The target is the Smr domain of endonuclease MutS2 from Streptococcus gordonii.

Target sequence: LDLRGKRYEEAMKELDEFIDQALLNNMAQVDIIHGIGTGVIREGVNKYLRRNKHVKSFGYAPQNAGGSGATIVIFK

Starting minibinder: QRAEDVFDEIDYKELVEDAKENMEENPEMYEDFTVEMVAADFLENFLYEKGVDIEDEKEFKAFLEKVRKQQ

Structure prediction before any mutation:
């Protein structure tokens, strides 16, 4: 999922819809691309993931896979 | 594209007003953010749409301060 270029409200809506679909498809892992700019979308994504009971863990991608501009999500 | 190439197209005052309006419409969504943070996010989105790619947070914040001072 690529959230770059979207304002915060739209990005959170797309994130929520994306996560719902990933869970319906029984995916074990997804990637969220948010950029490293001001950190508003990054922090919003982080906050959403901390509150989602279906998320086992999440963290920034390895440097060769986007680094701190992308978050890898692991589902329970 | 370079950020200075689009500098004159930026209306930071308008971005701040947009941020305020969005925060008033959805206060729960923006609970942990200030108007300045949201306005800065809108600026980043504008730059991205113009093809300006600032991947360095320090560089972006320097540009943001320039915009705030000169507008």
């Amino acid at each position: 999922l690529d959230l770059r270029g979207k304002r915060y409200e739209e990005a959170m809506k797309e994130l929520d819809e994306f996560i719902d679909q990933a869970l319906l498809n029984n995916m074990a892992q997804v990637d969220i691309i948010h950029g490293i700019g001001t950190g508003v979308i990054r922090e919003g994504v982080n906050k959403y993931l901390r509150r989602n009971k279906h998320v086992k863990s999440f963290g920034y991608a390895p440097q060769n896979a986007g680094g701190s501009g992308a978050t890898i999500v692991i589902f329970k | 594209q370079r950020a200075e190439d689009v500098f004159d197209e930026i209306d930071y005052k308008e971005l701040v007003e947009d941020a305020k309006e969005n925060m008033e419409e959805n206060p729960e969504m923006y609970e942990d953010f200030t108007v300045e943070m949201v306005a800065a996010d809108f600026l980043e989105n504008f730059l991205y749409e113009k093809g300006v790619d600032i991947e360095d947070e320090k560089e972006f914040k320097a540009f943001l301060e320039k915009v705030r001072k000169q507008q």

All structures and outcomes here were predicted computationally, and none was tested experimentally.

## Variant 1

Mutating binder glutamate 44 to tyrosine gave slightly higher predicted affinity, and this became the working design. The starting binder could not be placed reliably, whereas Tyr44 now rested against target Gly37.

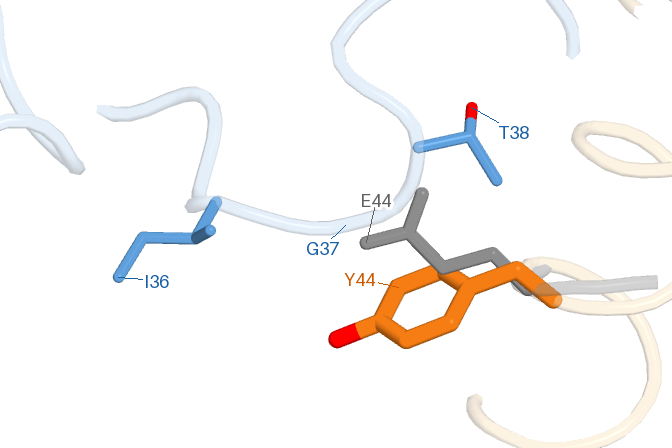
Glutamate 44 to tyrosine, with the old side chain gray, the new one orange, and target Ile36, Gly37 and Thr38 blue. The close-ups each come from a single predicted structure, whose polar contacts are dashed; a bond that most other predictions lack is treated as absent in the text.

## Variant 2

Grafting asparagine 45 to glycine onto the working design improved its modelled grip, and the mutation was kept. Asn45 had lain against target Gly5 and Lys6, hydrogen bonding to the latter's backbone. Gly45 only grazed Gly5, and binder Met29 lost a backbone hydrogen bond to target Tyr8. Lost contacts cannot explain the gain, but a side chain here may crowd the target loop.

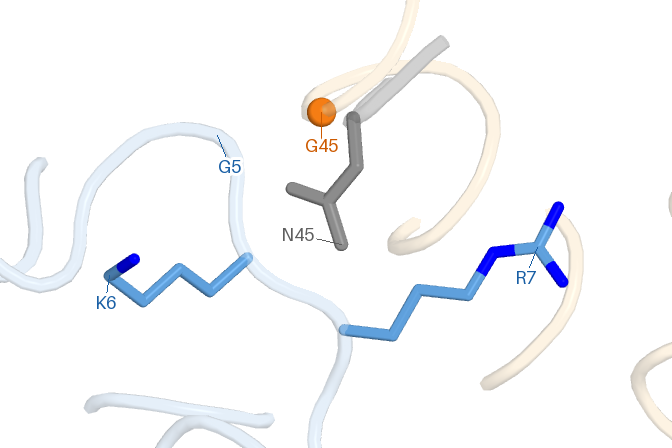
Asparagine 45 to glycine, beside target Gly5, Lys6 and Arg7.

## Variant 3

There was reason to expect that tyrosine 44 to alanine made binding neither stronger nor weaker, so tyrosine stayed. Ala44 hardly reached target Gly37, but binder Phe60 moved against it, and two binder methionines gained backbone hydrogen bonds. The earlier benefit may have owed more to removing glutamate than to adding a ring.

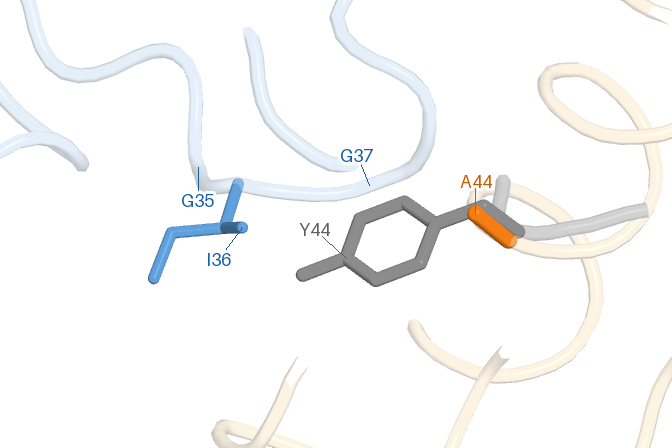
Tyrosine 44 to alanine, beside target Gly35, Ile36 and Gly37.

## Variant 4

With glutamate 55 to tyrosine, predicted affinity was similar, and the working design stood. Both residues merely brushed target Ile36 from a binder loop, so the ring found no new surface to cover.

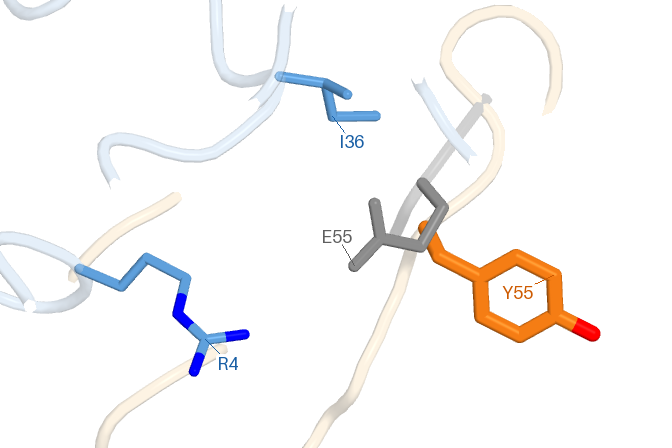
Glutamate 55 to tyrosine, with target Arg4 and Ile36.

## Variant 5

Adding alanine 40 to glycine and aspartate 41 to serine greatly tightened the predicted grip, and both were carried forward. Position 40 still only skimmed target Thr38. Ser41 stayed against target Val40 and hydrogen bonded to Thr38, now through backbone. Binder Met37 also gained a backbone hydrogen bond to Thr38, while Tyr44 spread onto target Arg4 and Gly35. Smaller side chains may have seated the binder's third helix closer, though neither mutation was tested alone.

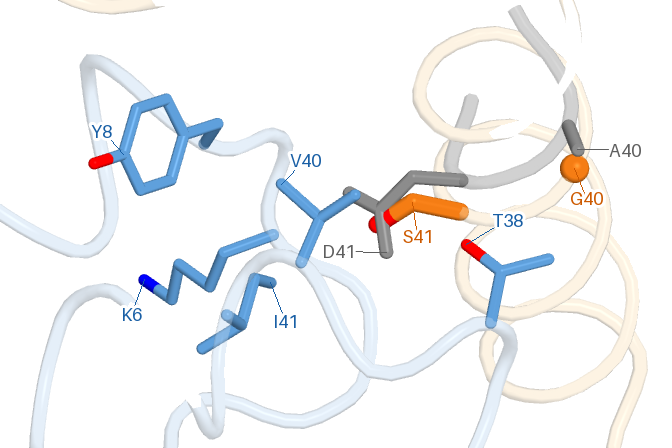
Alanine 40 to glycine and aspartate 41 to serine, near target Thr38 and Val40.

## Variant 6

Phenylalanine 60 to leucine was expected to weaken binding and was dropped. From the binder's fourth helix, Phe60 had covered target Ile36 and Gly37, while leucine reached only Gly37. A broad, flat ring probably spans this loop better than a smaller, branched side chain.

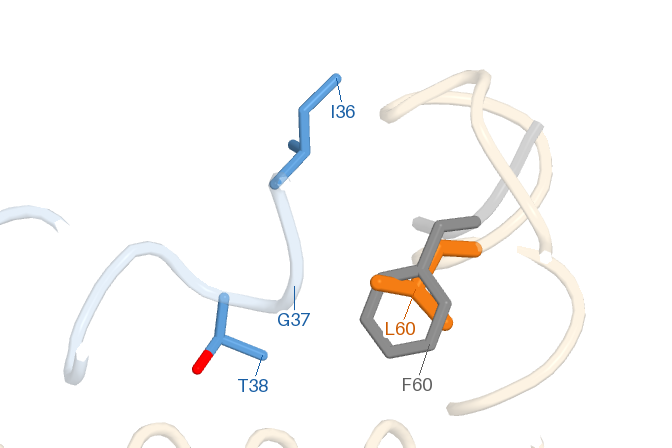
Phenylalanine 60 to leucine, beside target Ile36, Gly37 and Thr38.

## Variant 7

The variant combining glycine 45 to tyrosine and isoleucine 54 to valine had far lower computed affinity and was discarded. Tyr45 lay along target Gly5, Lys6 and Arg7 and hydrogen bonded to the Gly5 backbone, but binder Asp18, Glu49 and Asp53 lost contacts. Val54 gave up a faint contact with target Ile36. Crowding at position 45 is plausible, although the valine may have contributed.

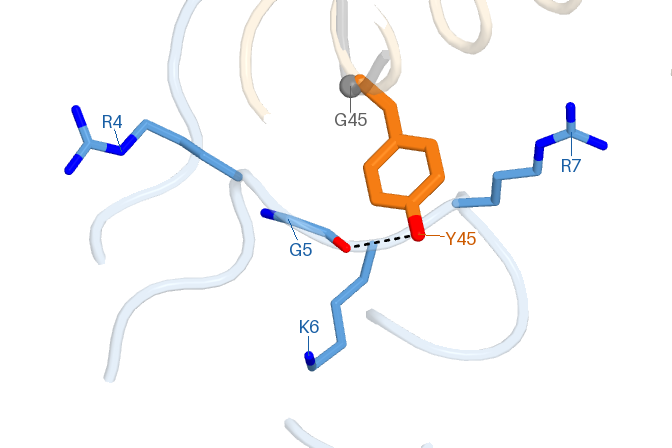
Glycine 45 to tyrosine, beside target Gly5, Lys6 and Arg7.

## Variant 8

Introducing glutamate 57 to serine and phenylalanine 60 to histidine greatly loosened the modelled grip, so neither was kept. Position 57 lost marginal contacts with target Ile36 and Arg42. His60 still met Ile36 and hydrogen bonded to the target's Gly37 backbone. That bond may not have repaid the cost of burying a more polar ring, but the two effects were not separated.

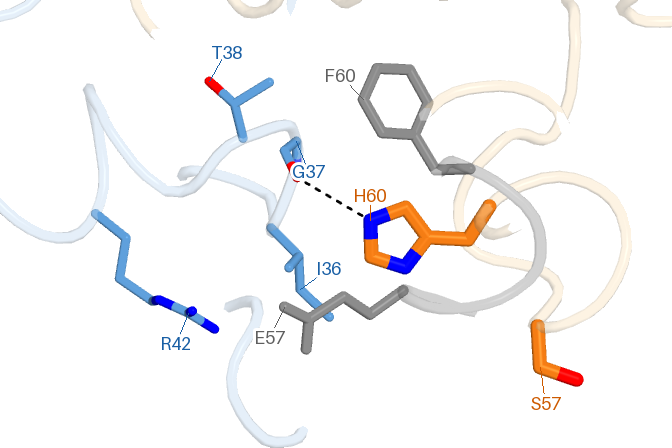
Glutamate 57 to serine and phenylalanine 60 to histidine, with target Ile36, Gly37 and Arg42.

## Variant 9

Asparagine 22 to lysine with tyrosine 48 to glutamate was predicted to make binding far weaker, and the pair was rejected. Asn22 had scarcely met target Glu9, whereas Tyr48 had hydrogen bonded to target Asp2 and Arg4 and leaned on Arg4 and Gly5. No dependable binding arrangement remained, with the lost tyrosine the likelier cause.

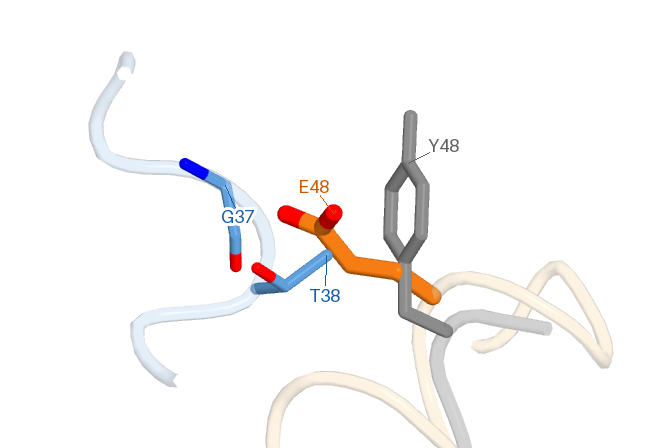
Tyrosine 48 to glutamate, with the old binder overlaid on the new pose and target Gly37 and Thr38 drawn.

## Variant 10

For serine 41 to aspartate plus phenylalanine 42 to arginine, predicted affinity was far lower, and both were set aside. Asp41 retained serine's contacts. Arg42 lay against target Arg7 as phenylalanine had, but brought two positive charges together. Repulsion is a reasonable explanation, though reversing the earlier mutation at 41 could also have mattered.

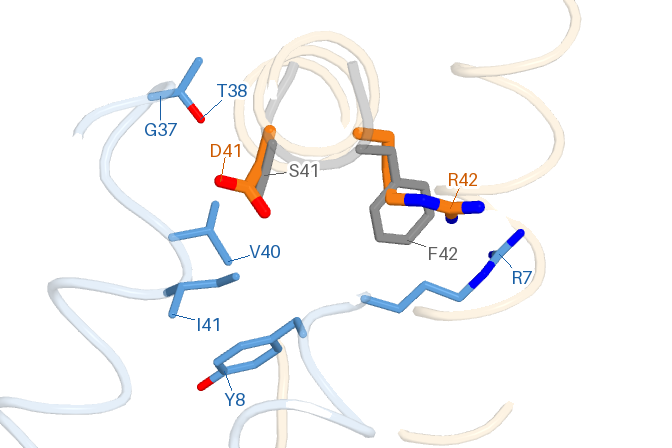
Serine 41 to aspartate and phenylalanine 42 to arginine, near target Arg7, Thr38 and Val40.

## Variant 11

Changing asparagine 22 to serine left the computed grip about the same, so asparagine remained. Either residue only grazed target Glu9, suggesting that this position contributes little.

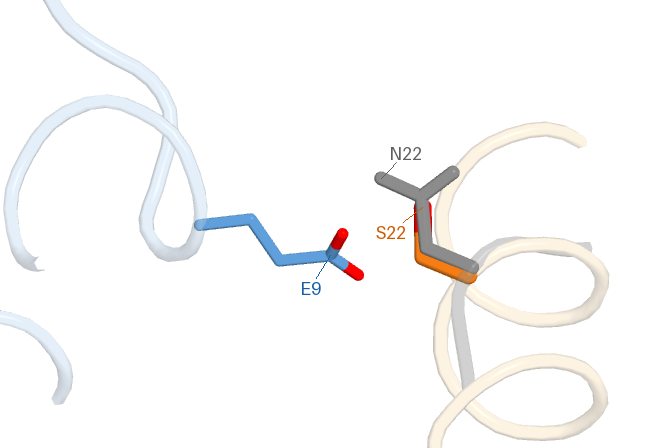
Asparagine 22 to serine, near target Glu9.

## Variant 12

There was reason to expect weaker binding from tyrosine 30 to serine, which was not adopted. Tyr30 had nestled against target Tyr8 and Glu9 and hydrogen bonded to Glu9. Serine also carries a hydroxyl but made no lasting contact, probably because it lacks the ring's reach and surface.

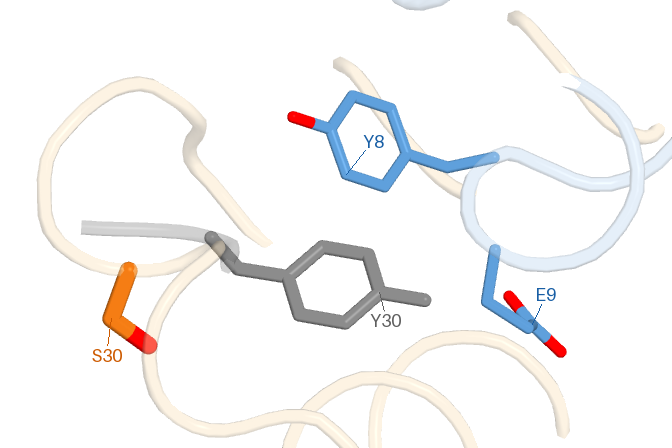
Tyrosine 30 to serine, beside target Tyr8 and Glu9.

## Variant 13

Pairing methionine 29 to leucine with tyrosine 44 to threonine gave far lower modelled affinity, and neither was retained. Met29 had touched target Tyr8, Glu9 and Met12, and Tyr44 had covered target Arg4, Gly35 and Gly37; now the binder's placement was uncertain. Leucine may fit less well than flexible methionine, or threonine, which branches near the backbone, may disturb the helix.

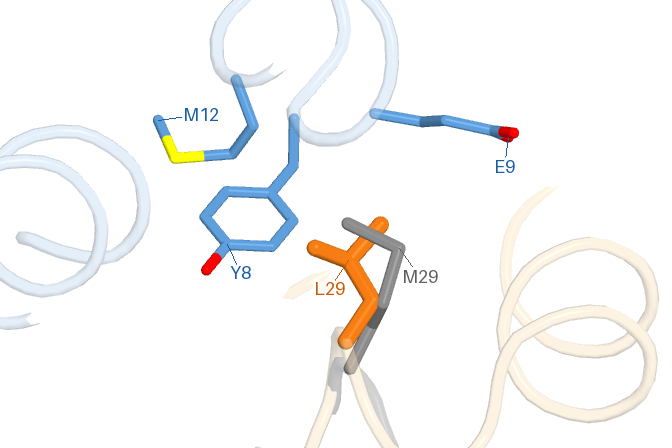
Methionine 29 to leucine, with target Tyr8, Glu9 and Met12.

## Variant 14

Grafting tyrosine 48 to aspartate onto the working design sharply loosened its predicted grip, so tyrosine was kept. This mutation alone left no reliable pose. A short carboxylate presumably cannot replace the ring against target Arg4 and Gly5, and it may repel target Asp2.

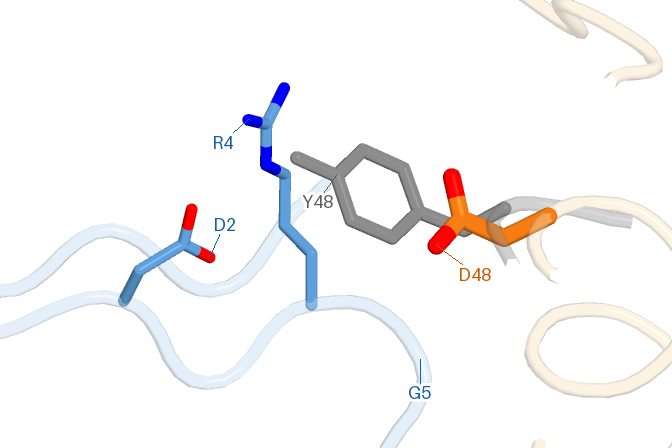
Tyrosine 48 to aspartate, with target Asp2, Arg4 and Gly5.

## Variant 15

Phenylalanine 42 to histidine with glutamate 49 to aspartate was expected to weaken binding, and both were dropped. His42 still lay against target Arg7, while the shorter Asp49 nearly lost target Gly5. Either greater polarity at 42 or reduced reach at 49 could be responsible.

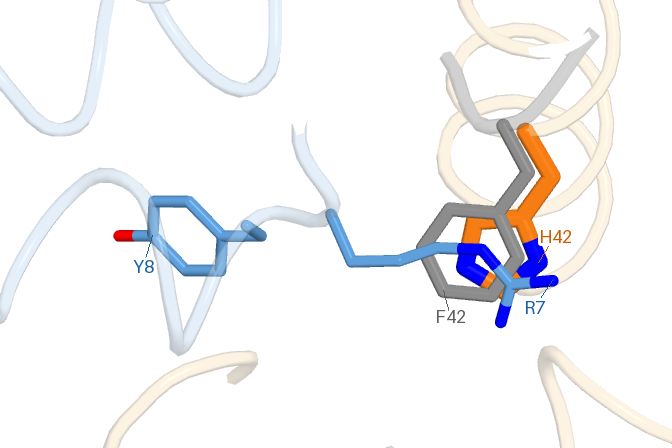
Phenylalanine 42 to histidine, beside target Arg7 and Tyr8.

## Variant 16

The aspartate 53 to tyrosine variant had similar predicted affinity and was not taken forward. Position 53 lost its salt bridge to target Arg4, but binder Glu55 formed one instead. Neighboring acidic residues may be able to stand in for each other.

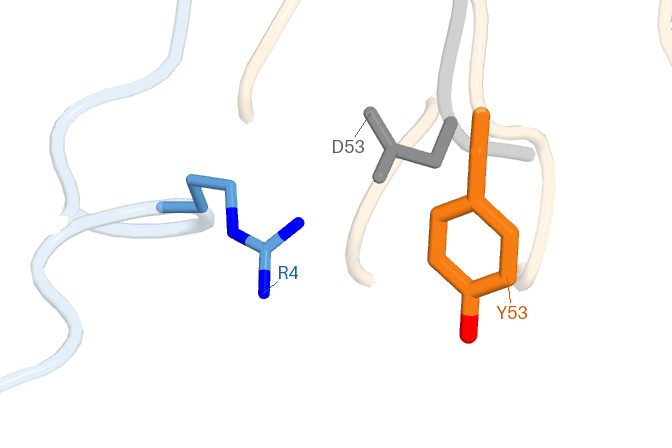
Aspartate 53 to tyrosine, near target Arg4.

## Variant 17

Switching tyrosine 44 to glutamine left the modelled grip essentially unchanged, and the working design stood. Gln44 held on to target Gly37 but not Arg4 or Gly35, suggesting that those additional ring contacts were dispensable.

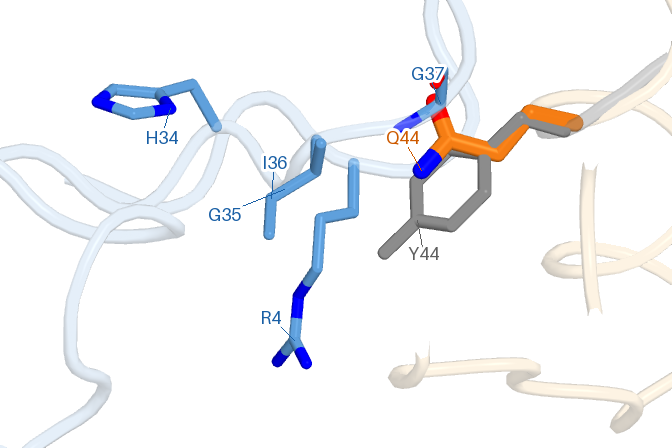
Tyrosine 44 to glutamine, with target Arg4, Gly35 and Gly37.

## Variant 18

Tyrosine 44 to tryptophan was predicted to make binding neither stronger nor weaker and was passed over. The larger ring covered the same target residues, Arg4, Gly35 and Gly37, while binder Tyr48 lost its hydrogen bond to target Asp2 at no evident cost.

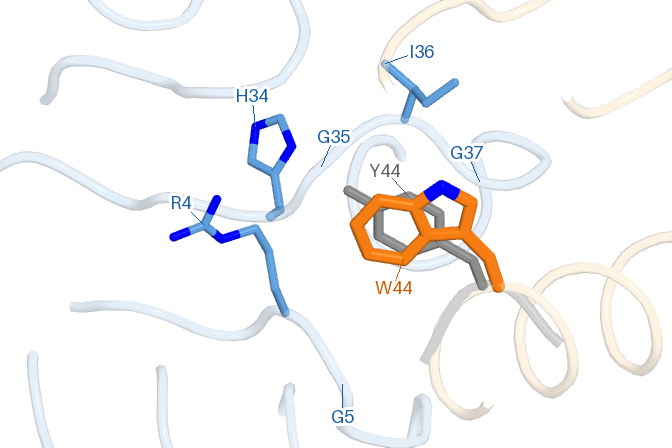
Tyrosine 44 to tryptophan, with target Arg4, Gly35 and Gly37.

## Variant 19

With isoleucine 54 to tryptophan, computed affinity was similar, and isoleucine stayed. Like isoleucine, tryptophan only brushed target Ile36, so extra bulk in this binder loop apparently added little.

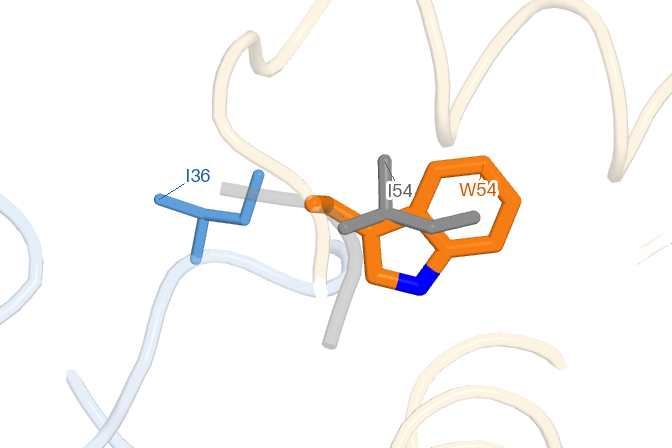
Isoleucine 54 to tryptophan, near target Ile36.

## What the predictions favor

The best design overall was variant 5, carrying alanine 40 to glycine, aspartate 41 to serine, glutamate 44 to tyrosine and asparagine 45 to glycine. It had a confidently modelled interface and far stronger predicted binding than the start.

Final sequence: QRAEDVFDEIDYKELVEDAKENMEENPEMYEDFTVEMVAGSFLYGFLYEKGVDIEDEKEFKAFLEKVRKQQ

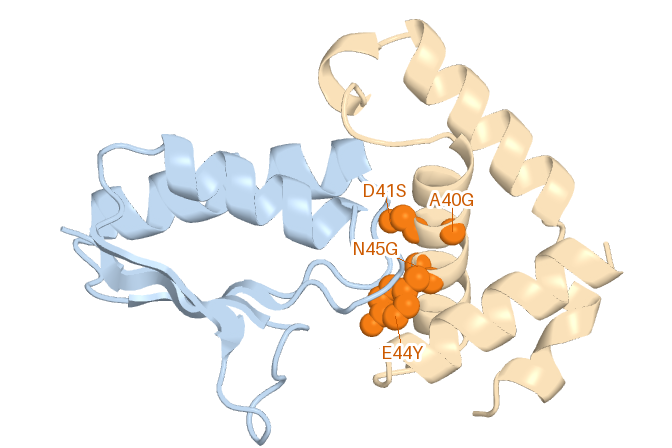
The final complex, with the target pale blue, the binder pale orange, and side chains that differ from the start as orange spheres.

The predictions favor small residues where the binder's third helix meets the target's loops: glycine at 45, and glycine with serine at 40 and 41. Around these they favor aromatic side chains, with Tyr48 against target Asp2, Arg4 and Gly5, Tyr30 against target Tyr8 and Glu9, and Phe60 across target Ile36 and Gly37. Keeping binder Met29, Phe42 and Glu49 also looks prudent, though that evidence came only from paired mutations.

Binder position 44 accepted alanine, glutamine, tyrosine or tryptophan, and positions 22, 53, 54 and 55 each tolerated a substitution without benefit. The predictions argue against an acidic residue at 48 or a smaller, nonaromatic one at 30 or 60. Less certainly, they disfavor bulk at 45, histidine at 42 or 60, and a positive charge facing target Arg7.